Scientist: An exposed loop valine marks this site on the target, an EfeO-type cupredoxin-like domain-containing protein from the Sinorhizobium/Ensifer group.

The target sequence is: MRAVILLTMVGTVSASVCHAGERRIGMAGMAYSPSMIEAKVGDMLVFVNDDTQAHNVLIATVGFSTDLGKQDPGSQTTLTVRKSGRFDVECVIHEGMHARVVVRP

The starting nanobody is: EVQLLESGGGEVQPGGSLRLSCAASGFTVGENVMSWYRQAPGKQREWVSVILVGGSTYYAESVKGRFTISRDNAKNTLYLQMSSLRAEDTAVYYCAKVVLPGRPPKWYWGQGTLVTVKP

Predicted starting complex, target first:
């Protein structure tokens, strides 16, 4: 009769400070994916154009206004979120392409 | 009431130039994202160019270096200066206002102006 051996993985992450998370947002099929993003202050949002068409990343929300520019196919751009709140990310090239970001302290 | 009225279309020879105008009423052009689109016969409407509130401009690759978007806030008018025109530029050109932020954004369209580049 063989005993079941519980393997305990000794995988310690020795980082004493966890870095702010990276959040990937894809642009494909005329959509941001995900279209609802939860983040914390300090996180980096990475917008990657996986589509065959150009898209842009514009934030027009008061208090968060940022133009991250046109993203050609295969390009990416980043945004470090520096304060809590809510904002929308929008493409002005294609109708109906938007996402909402909620940033917690 | 938002209104957009395009003008300046016509027939032109290959290599020629045209300037399209979009007269706006019911809002201030300089305070809004403004864009040009075109639709060739039998094709889907395609984006041509955009000008953002802060003045940044972006162009479709097919027109980059040949077309220039601009605005005149005193006349409340959006422009598209087209040069080095080609047969594939033949289309109805539409101006659009994009209302941001929105969920989703709203788009207001003009009626269009026809540009024909003769073969």
């Amino acid at each position: 009769m063989r005993a079941v051996i519980l393997l305990t993985m000794v995988g310690t992450v020795s980082a004493s400070v966890c870095h702010a998370g990276e959040r990937r947002i894809g642009m494909a099929g005329m959509a941001y994916s995900p279209s609802m993003i939860e983040a914390k202050v300090g996180d980096m949002l990475v917008f990657v154009n996986d589509d065959t068409q150009a898209h842009n990343v514009l934030i027009a929300t008061v208090g968060f206004s940022t133009d991250l520019g046109k993203q050609d196919p295969g390009s990416q751009t980043t945004l470090t979120v520096r304060k809590s709140g809510r904002f929308d990310v929008e493409c002005v090239i294609h109708e109906g392409m938007h996402a909402r970001v909620v940033v917690r302290p | 009431e938002v209104q957009l009225l395009e003008s300046g279309g016509g027939e032109v020879q290959p290599g020629g130039s045209l300037r399209l105008s979009c007269a706006a009423s019911g809002f201030t052009v300089g305070e809004n994202v403004m864009s040009w689109y075109r639709q060739a016969p039998g094709k889907q409407r395609e984006w041509v160019s955009v000008i953002l509130v802060g003045g940044s401009t972006y162009y479709a690759e097919s027109v980059k270096g040949r077309f220039t978007i601009s605005r005149d806030n005193a006349k409340n008018t959006l422009y598209l200066q087209m040069s080095s025109l080609r047969a594939e530029d033949t289309a109805v050109y539409y101006c659009a206002k994009v209302v941001l932020p929105g969920r989703p954004p709203k788009w207001y369209w003009g009626q269009g102006t026809l540009v024909t580049v003769k073969p």

How do they meet?

Colleague: The structures are computed, and each outcome is inferred from a predicted interface rather than measured. Numbering runs sequentially along each chain, with no antibody scheme. Your valine is target V92, contacted by binder V33, V50, L100 and W107. Binder Y37 hydrogen-bonds to that loop's backbone, while CDR2 and CDR3 also reach nearby strands. Each candidate is built from and compared with the best design so far, the template.

Scientist: What do V50I and S56Q do in CDR2?

Colleague: That candidate ranks far worse. In the template, V50 rests on target V92 and S56 grazes target D67. The variant has no reliable pose, so neither replacement can be singled out.

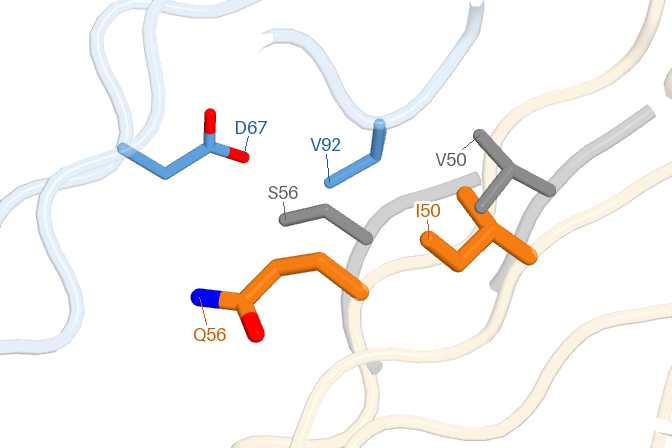
V50I and S56Q near target D67 and V92, with old side chains gray, new ones orange and target residues blue. The close-ups each come from a single predicted structure, whose polar contacts are dashed; the text goes by what most predictions agree on, which may be fewer bonds.

Scientist: And V50I with Y59L?

Colleague: It also underperforms badly in silico, with no dependable pose. Y59 in CDR2 only brushes target K70. The shared isoleucine may crowd target V92, though it isn't tested alone.

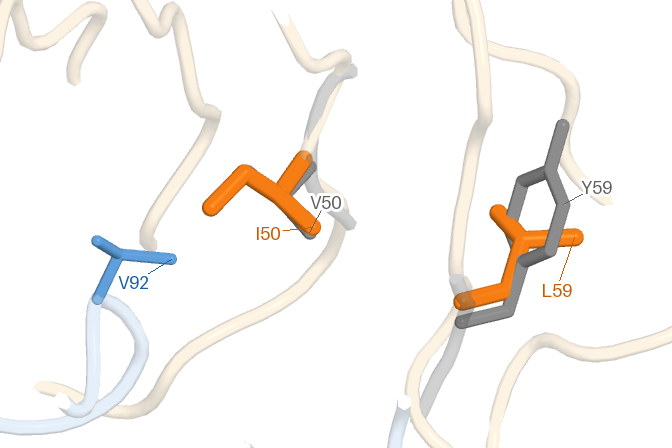
V50I and Y59L, shown with target V92.

Scientist: What about W107Y in CDR3?

Colleague: It is predicted to destabilize the complex greatly. The tryptophan covers target V92, H94 and E95. With tyrosine the placement becomes uncertain, perhaps because the smaller ring covers too little of that loop.

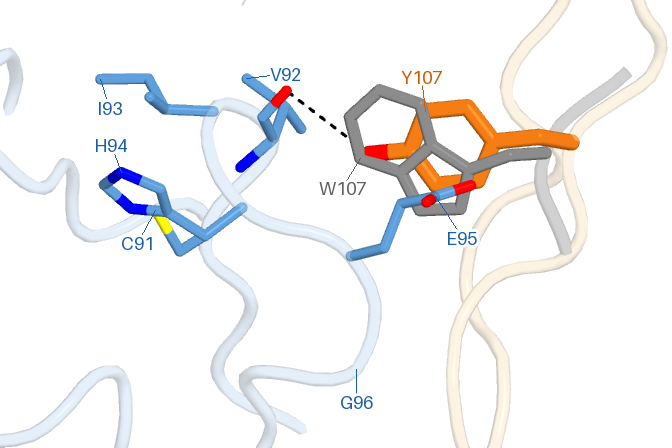
W107Y beside target residues C91 through G96.

Scientist: How do L52D and P101R fare?

Colleague: They are expected to reduce affinity sharply. L52 in CDR2 lies against target L58 and D67, and P101 in CDR3 against target A60. No trustworthy pose emerges. Aspartate might repel D67, or arginine might not fit the proline's space.

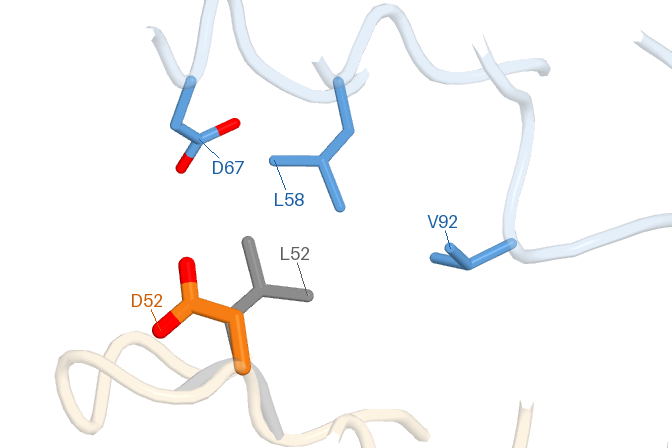
L52D laid onto the earlier design's pose, with target L58, D67 and V92.

Scientist: What happens with Y59R?

Colleague: The ranking hardly moves, so the template stays. Arginine, like tyrosine, only skims target K70. Elsewhere, binder R103 gains contact with target H98, without evident benefit.

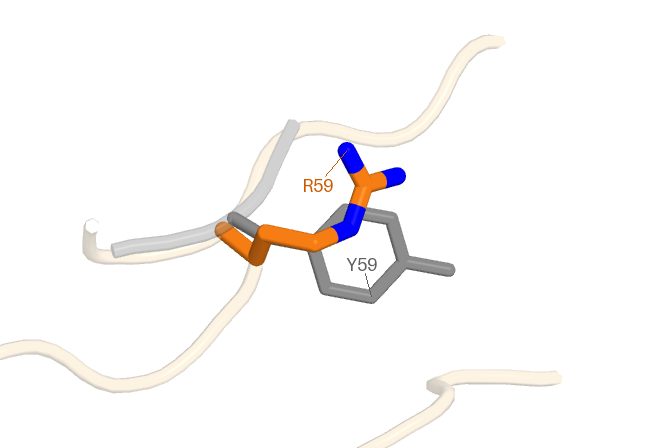
Y59R, with no target residue close enough to draw.

Scientist: And Y59F?

Colleague: It ranks about level and isn't kept. The ring still just brushes target K70, suggesting that the hydroxyl contributes little.

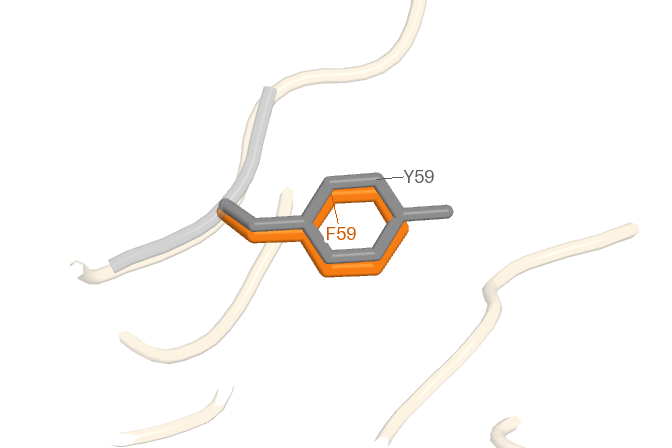
Y59F, with no target residue within drawing distance.

Scientist: What about its neighbor, with Y58D?

Colleague: That ranks far worse. Y58 hydrogen-bonds to target D67 and lies over target G69 and K70. The variant can't be placed reliably; plausibly, aspartate both loses the ring's packing and brings a negative charge toward D67.

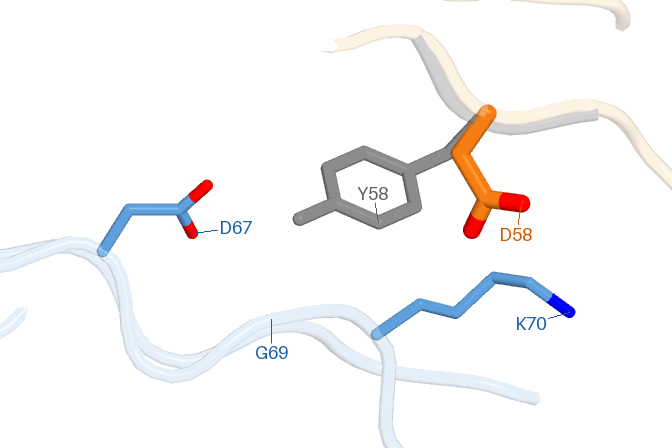
Y58D laid onto the earlier design's pose, with target D67, G69 and K70.

Scientist: What do V98I and R103Y do in CDR3?

Colleague: This candidate outperforms the template in silico and takes its place. Binder V98 scarcely reaches target V92, whereas the longer isoleucine packs against it. Binder R103 sits near the similarly positive target R100, while tyrosine lies against target M36, H98, A99 and R100. Binder P101 also gains target T61. Both fuller packing and relief of repulsion could help, but their shares can't be separated.

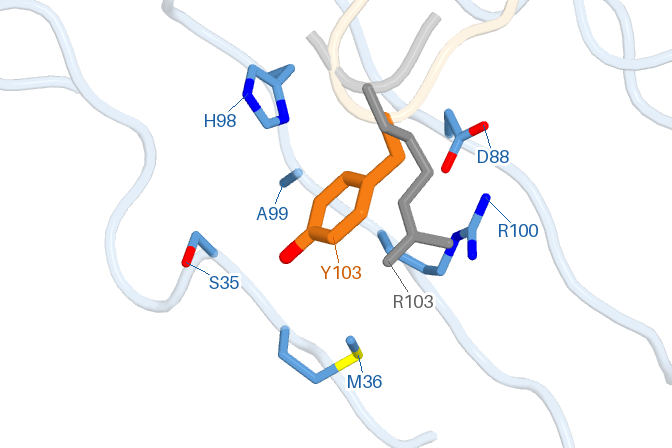
R103Y among target M36, H98, A99 and R100.

Scientist: From there, how about V50I with Y103M?

Colleague: A large loss of affinity is predicted. The template's V50 contacts target V92 and its Y103 covers the patch around target H98, but the variant has no credible pose. Every candidate containing V50I falls far behind, which casts suspicion on it without clearing methionine.

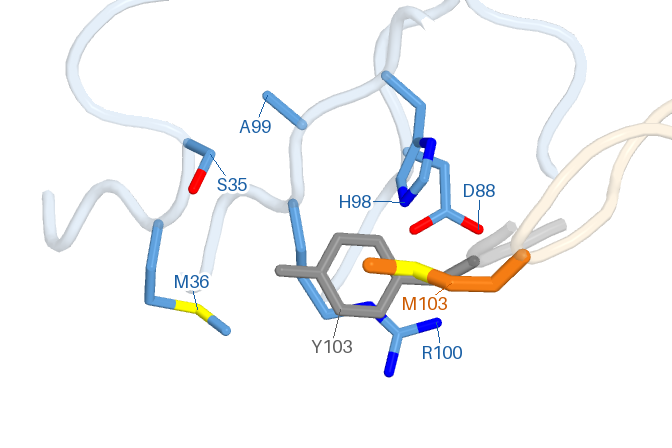
Y103M with target M36, H98, A99 and R100.

Scientist: What does W107Y do on this template?

Colleague: It ranks worse. This time there is a pose: tyrosine hydrogen-bonds to the backbone of target V92 and keeps contact with E95, but loses the packing on V92 and H94. The bond apparently doesn't make up for tryptophan's broad surface.

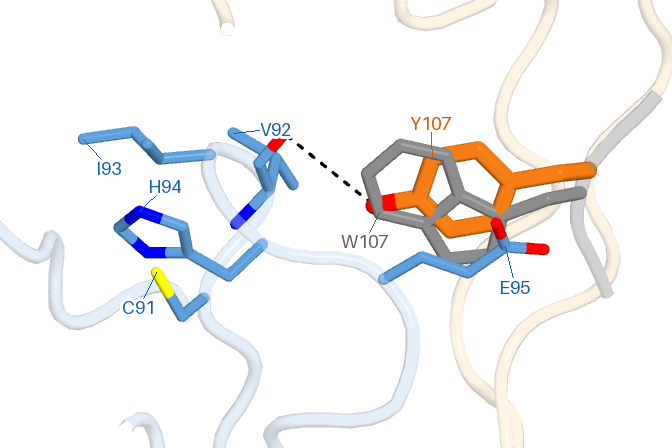
W107Y beside target residues C91 through E95.

Scientist: And L100I with G102K, both in CDR3?

Colleague: They are predicted to destabilize the complex. Isoleucine keeps leucine's contacts with target L58 and E90 and adds A60, while binder Y103 gains target D88. However, glycine's backbone hydrogen bond to E90 disappears, and lysine hardly reaches that glutamate despite its opposite charge. Glycine may allow a turn that lysine disfavors, though either replacement could be responsible.

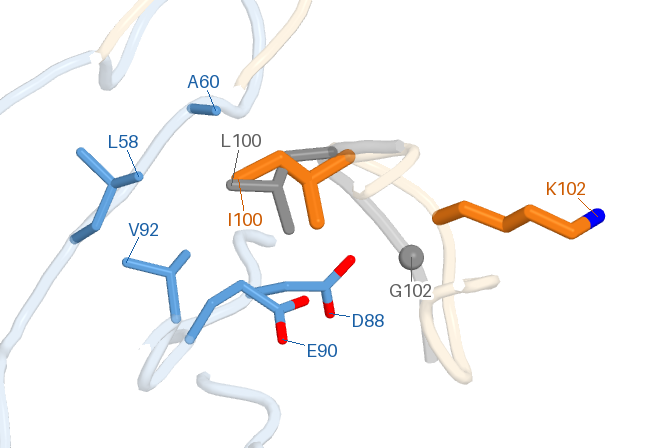
L100I and G102K near target L58, A60, D88, E90 and V92.

Scientist: What comes of I98Y?

Colleague: It underperforms heavily in silico. Isoleucine fits against target V92, and tyrosine leaves the binder without a convincing placement. The space is probably too tight for a ring.

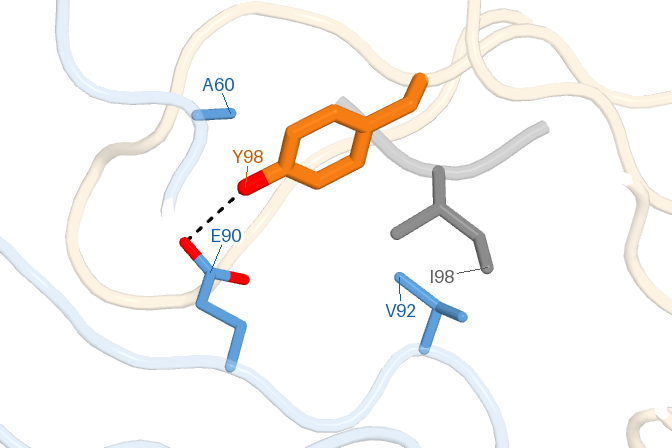
I98Y with target A60, E90 and V92.

Scientist: How about S56T with Y103P?

Colleague: Predicted affinity is essentially unchanged, and the template stays. Threonine, like serine, grazes target D67. Proline retains target H98 and R100 but gives up M36 and A99, and binder P105 loses H98. So an aromatic ring seems dispensable at binder position 103.

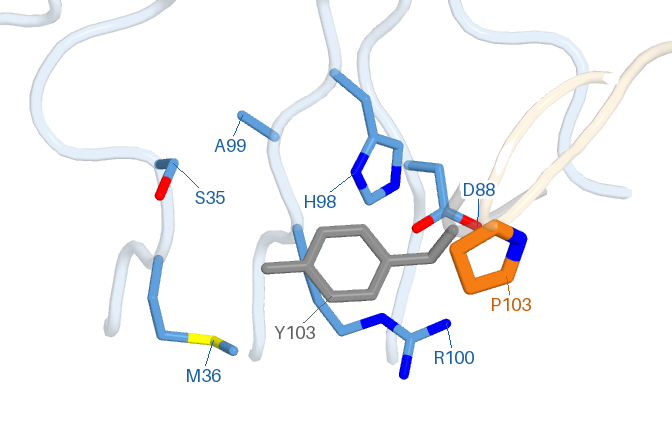
Y103P near target M36, H98, A99 and R100.

Scientist: What about P101T with W107Y?

Colleague: The pair ranks far worse. In the template, P101 meets target A60 and T61, and W107 covers the target's V92 loop. The new contacts are too uncertain to read. W107Y is unfavorable alone, and losing proline's rigidity may add to the cost.

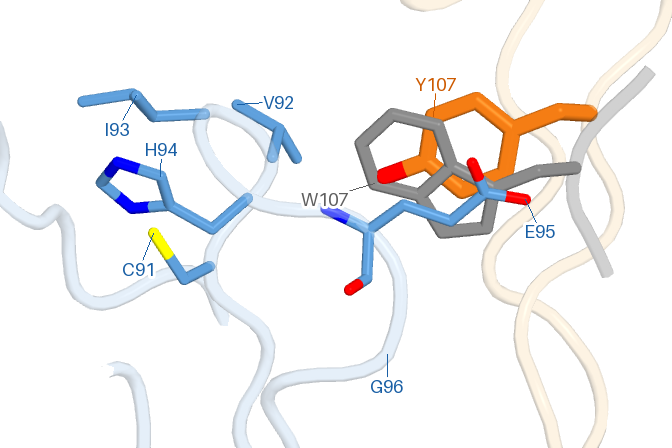
W107Y with target residues C91 through G96.

Scientist: What does Y58W do?

Colleague: It is expected to enhance affinity, and joins V98I and R103Y in the template. Tryptophan gives up the hydrogen bond to target D67, keeps G69 and K70, and reaches N56. Elsewhere, binder W47, V50 and L52 lose their packing on target K70, V92 and L58, respectively. The wider ring presumably suits these strands, though the contacts alone don't explain the net gain.

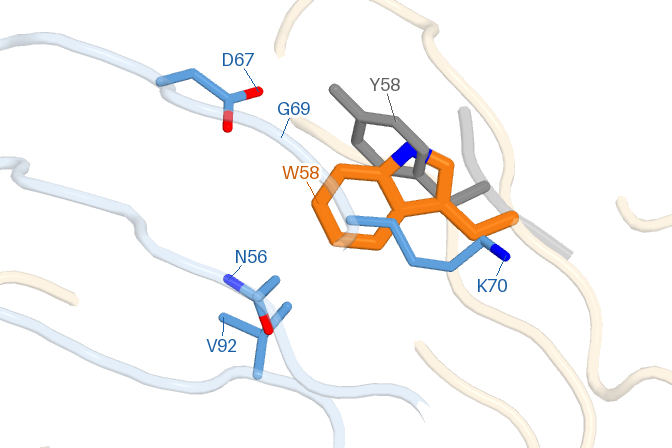
Y58W among target N56, D67, G69, K70 and V92.

Scientist: And P105A in CDR3?

Colleague: It performs comparably in silico and isn't carried forward. Proline touches target E90 and H98. Alanine keeps only E90 but frees a backbone NH, and its backbone now hydrogen-bonds to that glutamate while binder G102's bond is lost. The changes may roughly cancel.

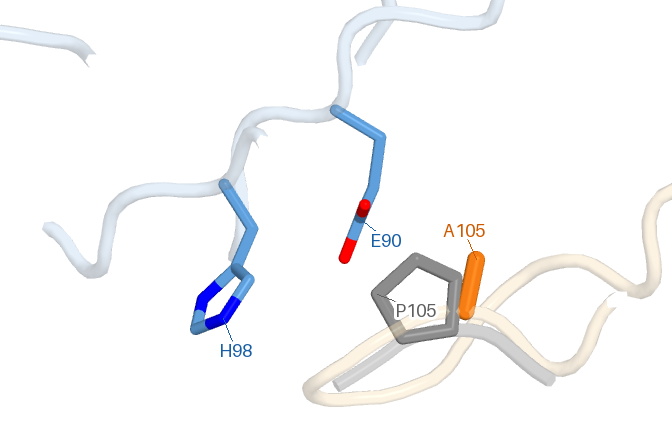
P105A beside target E90 and H98.

Scientist: How does L100V fare?

Colleague: It is predicted to destabilize the complex severely. Leucine spans target L58 and E90, whereas valine touches L58 and A60. Both are hydrophobic, so the shorter reach or the branching near the backbone is the likely problem.

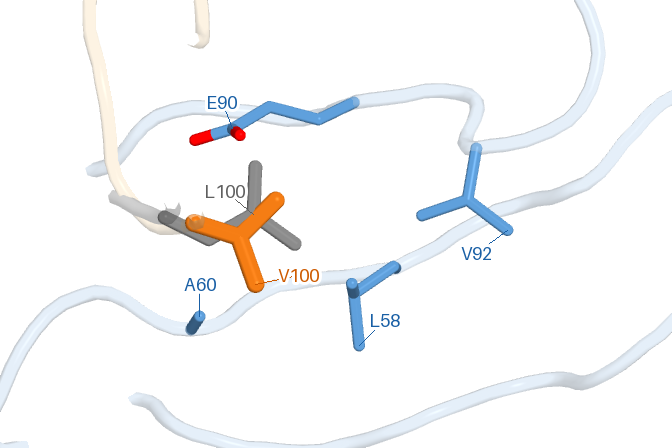
L100V near target L58, A60, E90 and V92.

Scientist: What about P101D with W107Y?

Colleague: Expected affinity drops steeply. The template's contacts with target A60, T61 and the V92 loop give way to an uncertain pose. With W107Y present, aspartate's own effect is unknown.

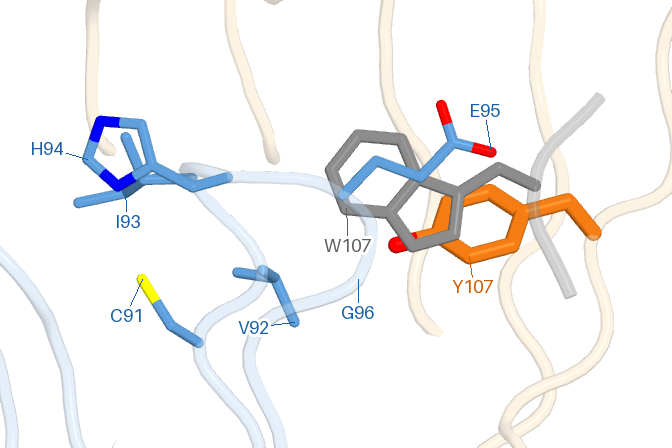
W107Y alongside target residues C91 through G96.

Scientist: And W58Y with P105T?

Colleague: That candidate ranks worse. Tyrosine regains its bond to target D67 and loses N56, and the earlier packing of binder W47, V50 and L52 returns. Threonine trades proline's packing for a hydrogen bond to target E90, while binder Y103 loses target A99 and R100, and binder P104 loses target H98. Undoing Y58W probably costs something, and looser CDR3 packing may too.

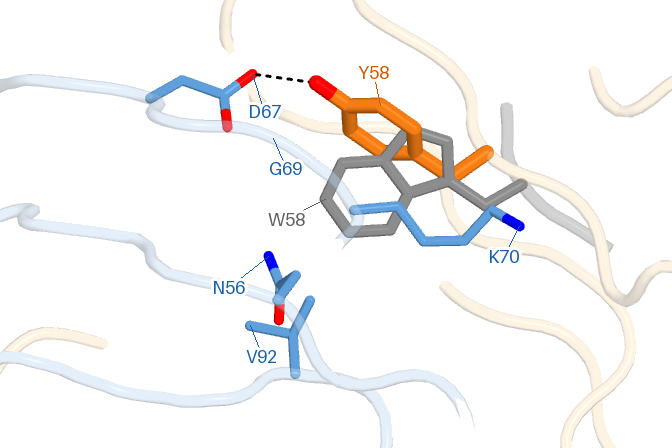
W58Y with target N56, D67, G69, K70 and V92.

Scientist: Which design is best overall?

Colleague: The one carrying Y58W, V98I and R103Y. It ranks far better than the start, and its interface is confidently predicted.

Its sequence is: EVQLLESGGGEVQPGGSLRLSCAASGFTVGENVMSWYRQAPGKQREWVSVILVGGSTWYAESVKGRFTISRDNAKNTLYLQMSSLRAEDTAVYYCAKIVLPGYPPKWYWGQGTLVTVKP

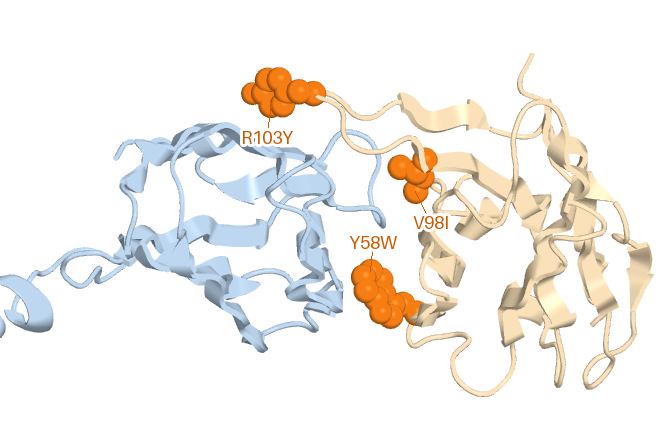
The final complex, with the target pale blue, the binder pale orange and side chains that differ from the start as orange spheres.

Scientist: So what does this target want from a binder?

Colleague: The predictions favor closely fitted nonpolar packing around the target's V92 loop. Binder V33 and I98 touch the valine, W107 spreads over it and target H94 and E95, and framework residues complete the surround: Y37 bonds to the loop's backbone, W47 meets target I93, and W109 bonds to E95.

On the flanks, they favor a large aromatic at binder position 58, preferably tryptophan, over target N56, G69 and K70, and leucine at 100 across target L58 and E90. An uncharged residue at binder 103 seems suitable beside target R100, although its gain comes paired with V98I. Binder P101 and G102 look worth keeping, on evidence from combined replacements only. Binder position 59 tolerates arginine or phenylalanine, and 105 accepts alanine.

In the binder, the predictions disfavor aspartate at 58, tyrosine at 98 or 107, and valine at 100. Isoleucine at 50 and aspartate at 52 are suspect too, though neither is isolated. At both 58 and 107, tryptophan's broad packing is favored over tyrosine's hydrogen bond.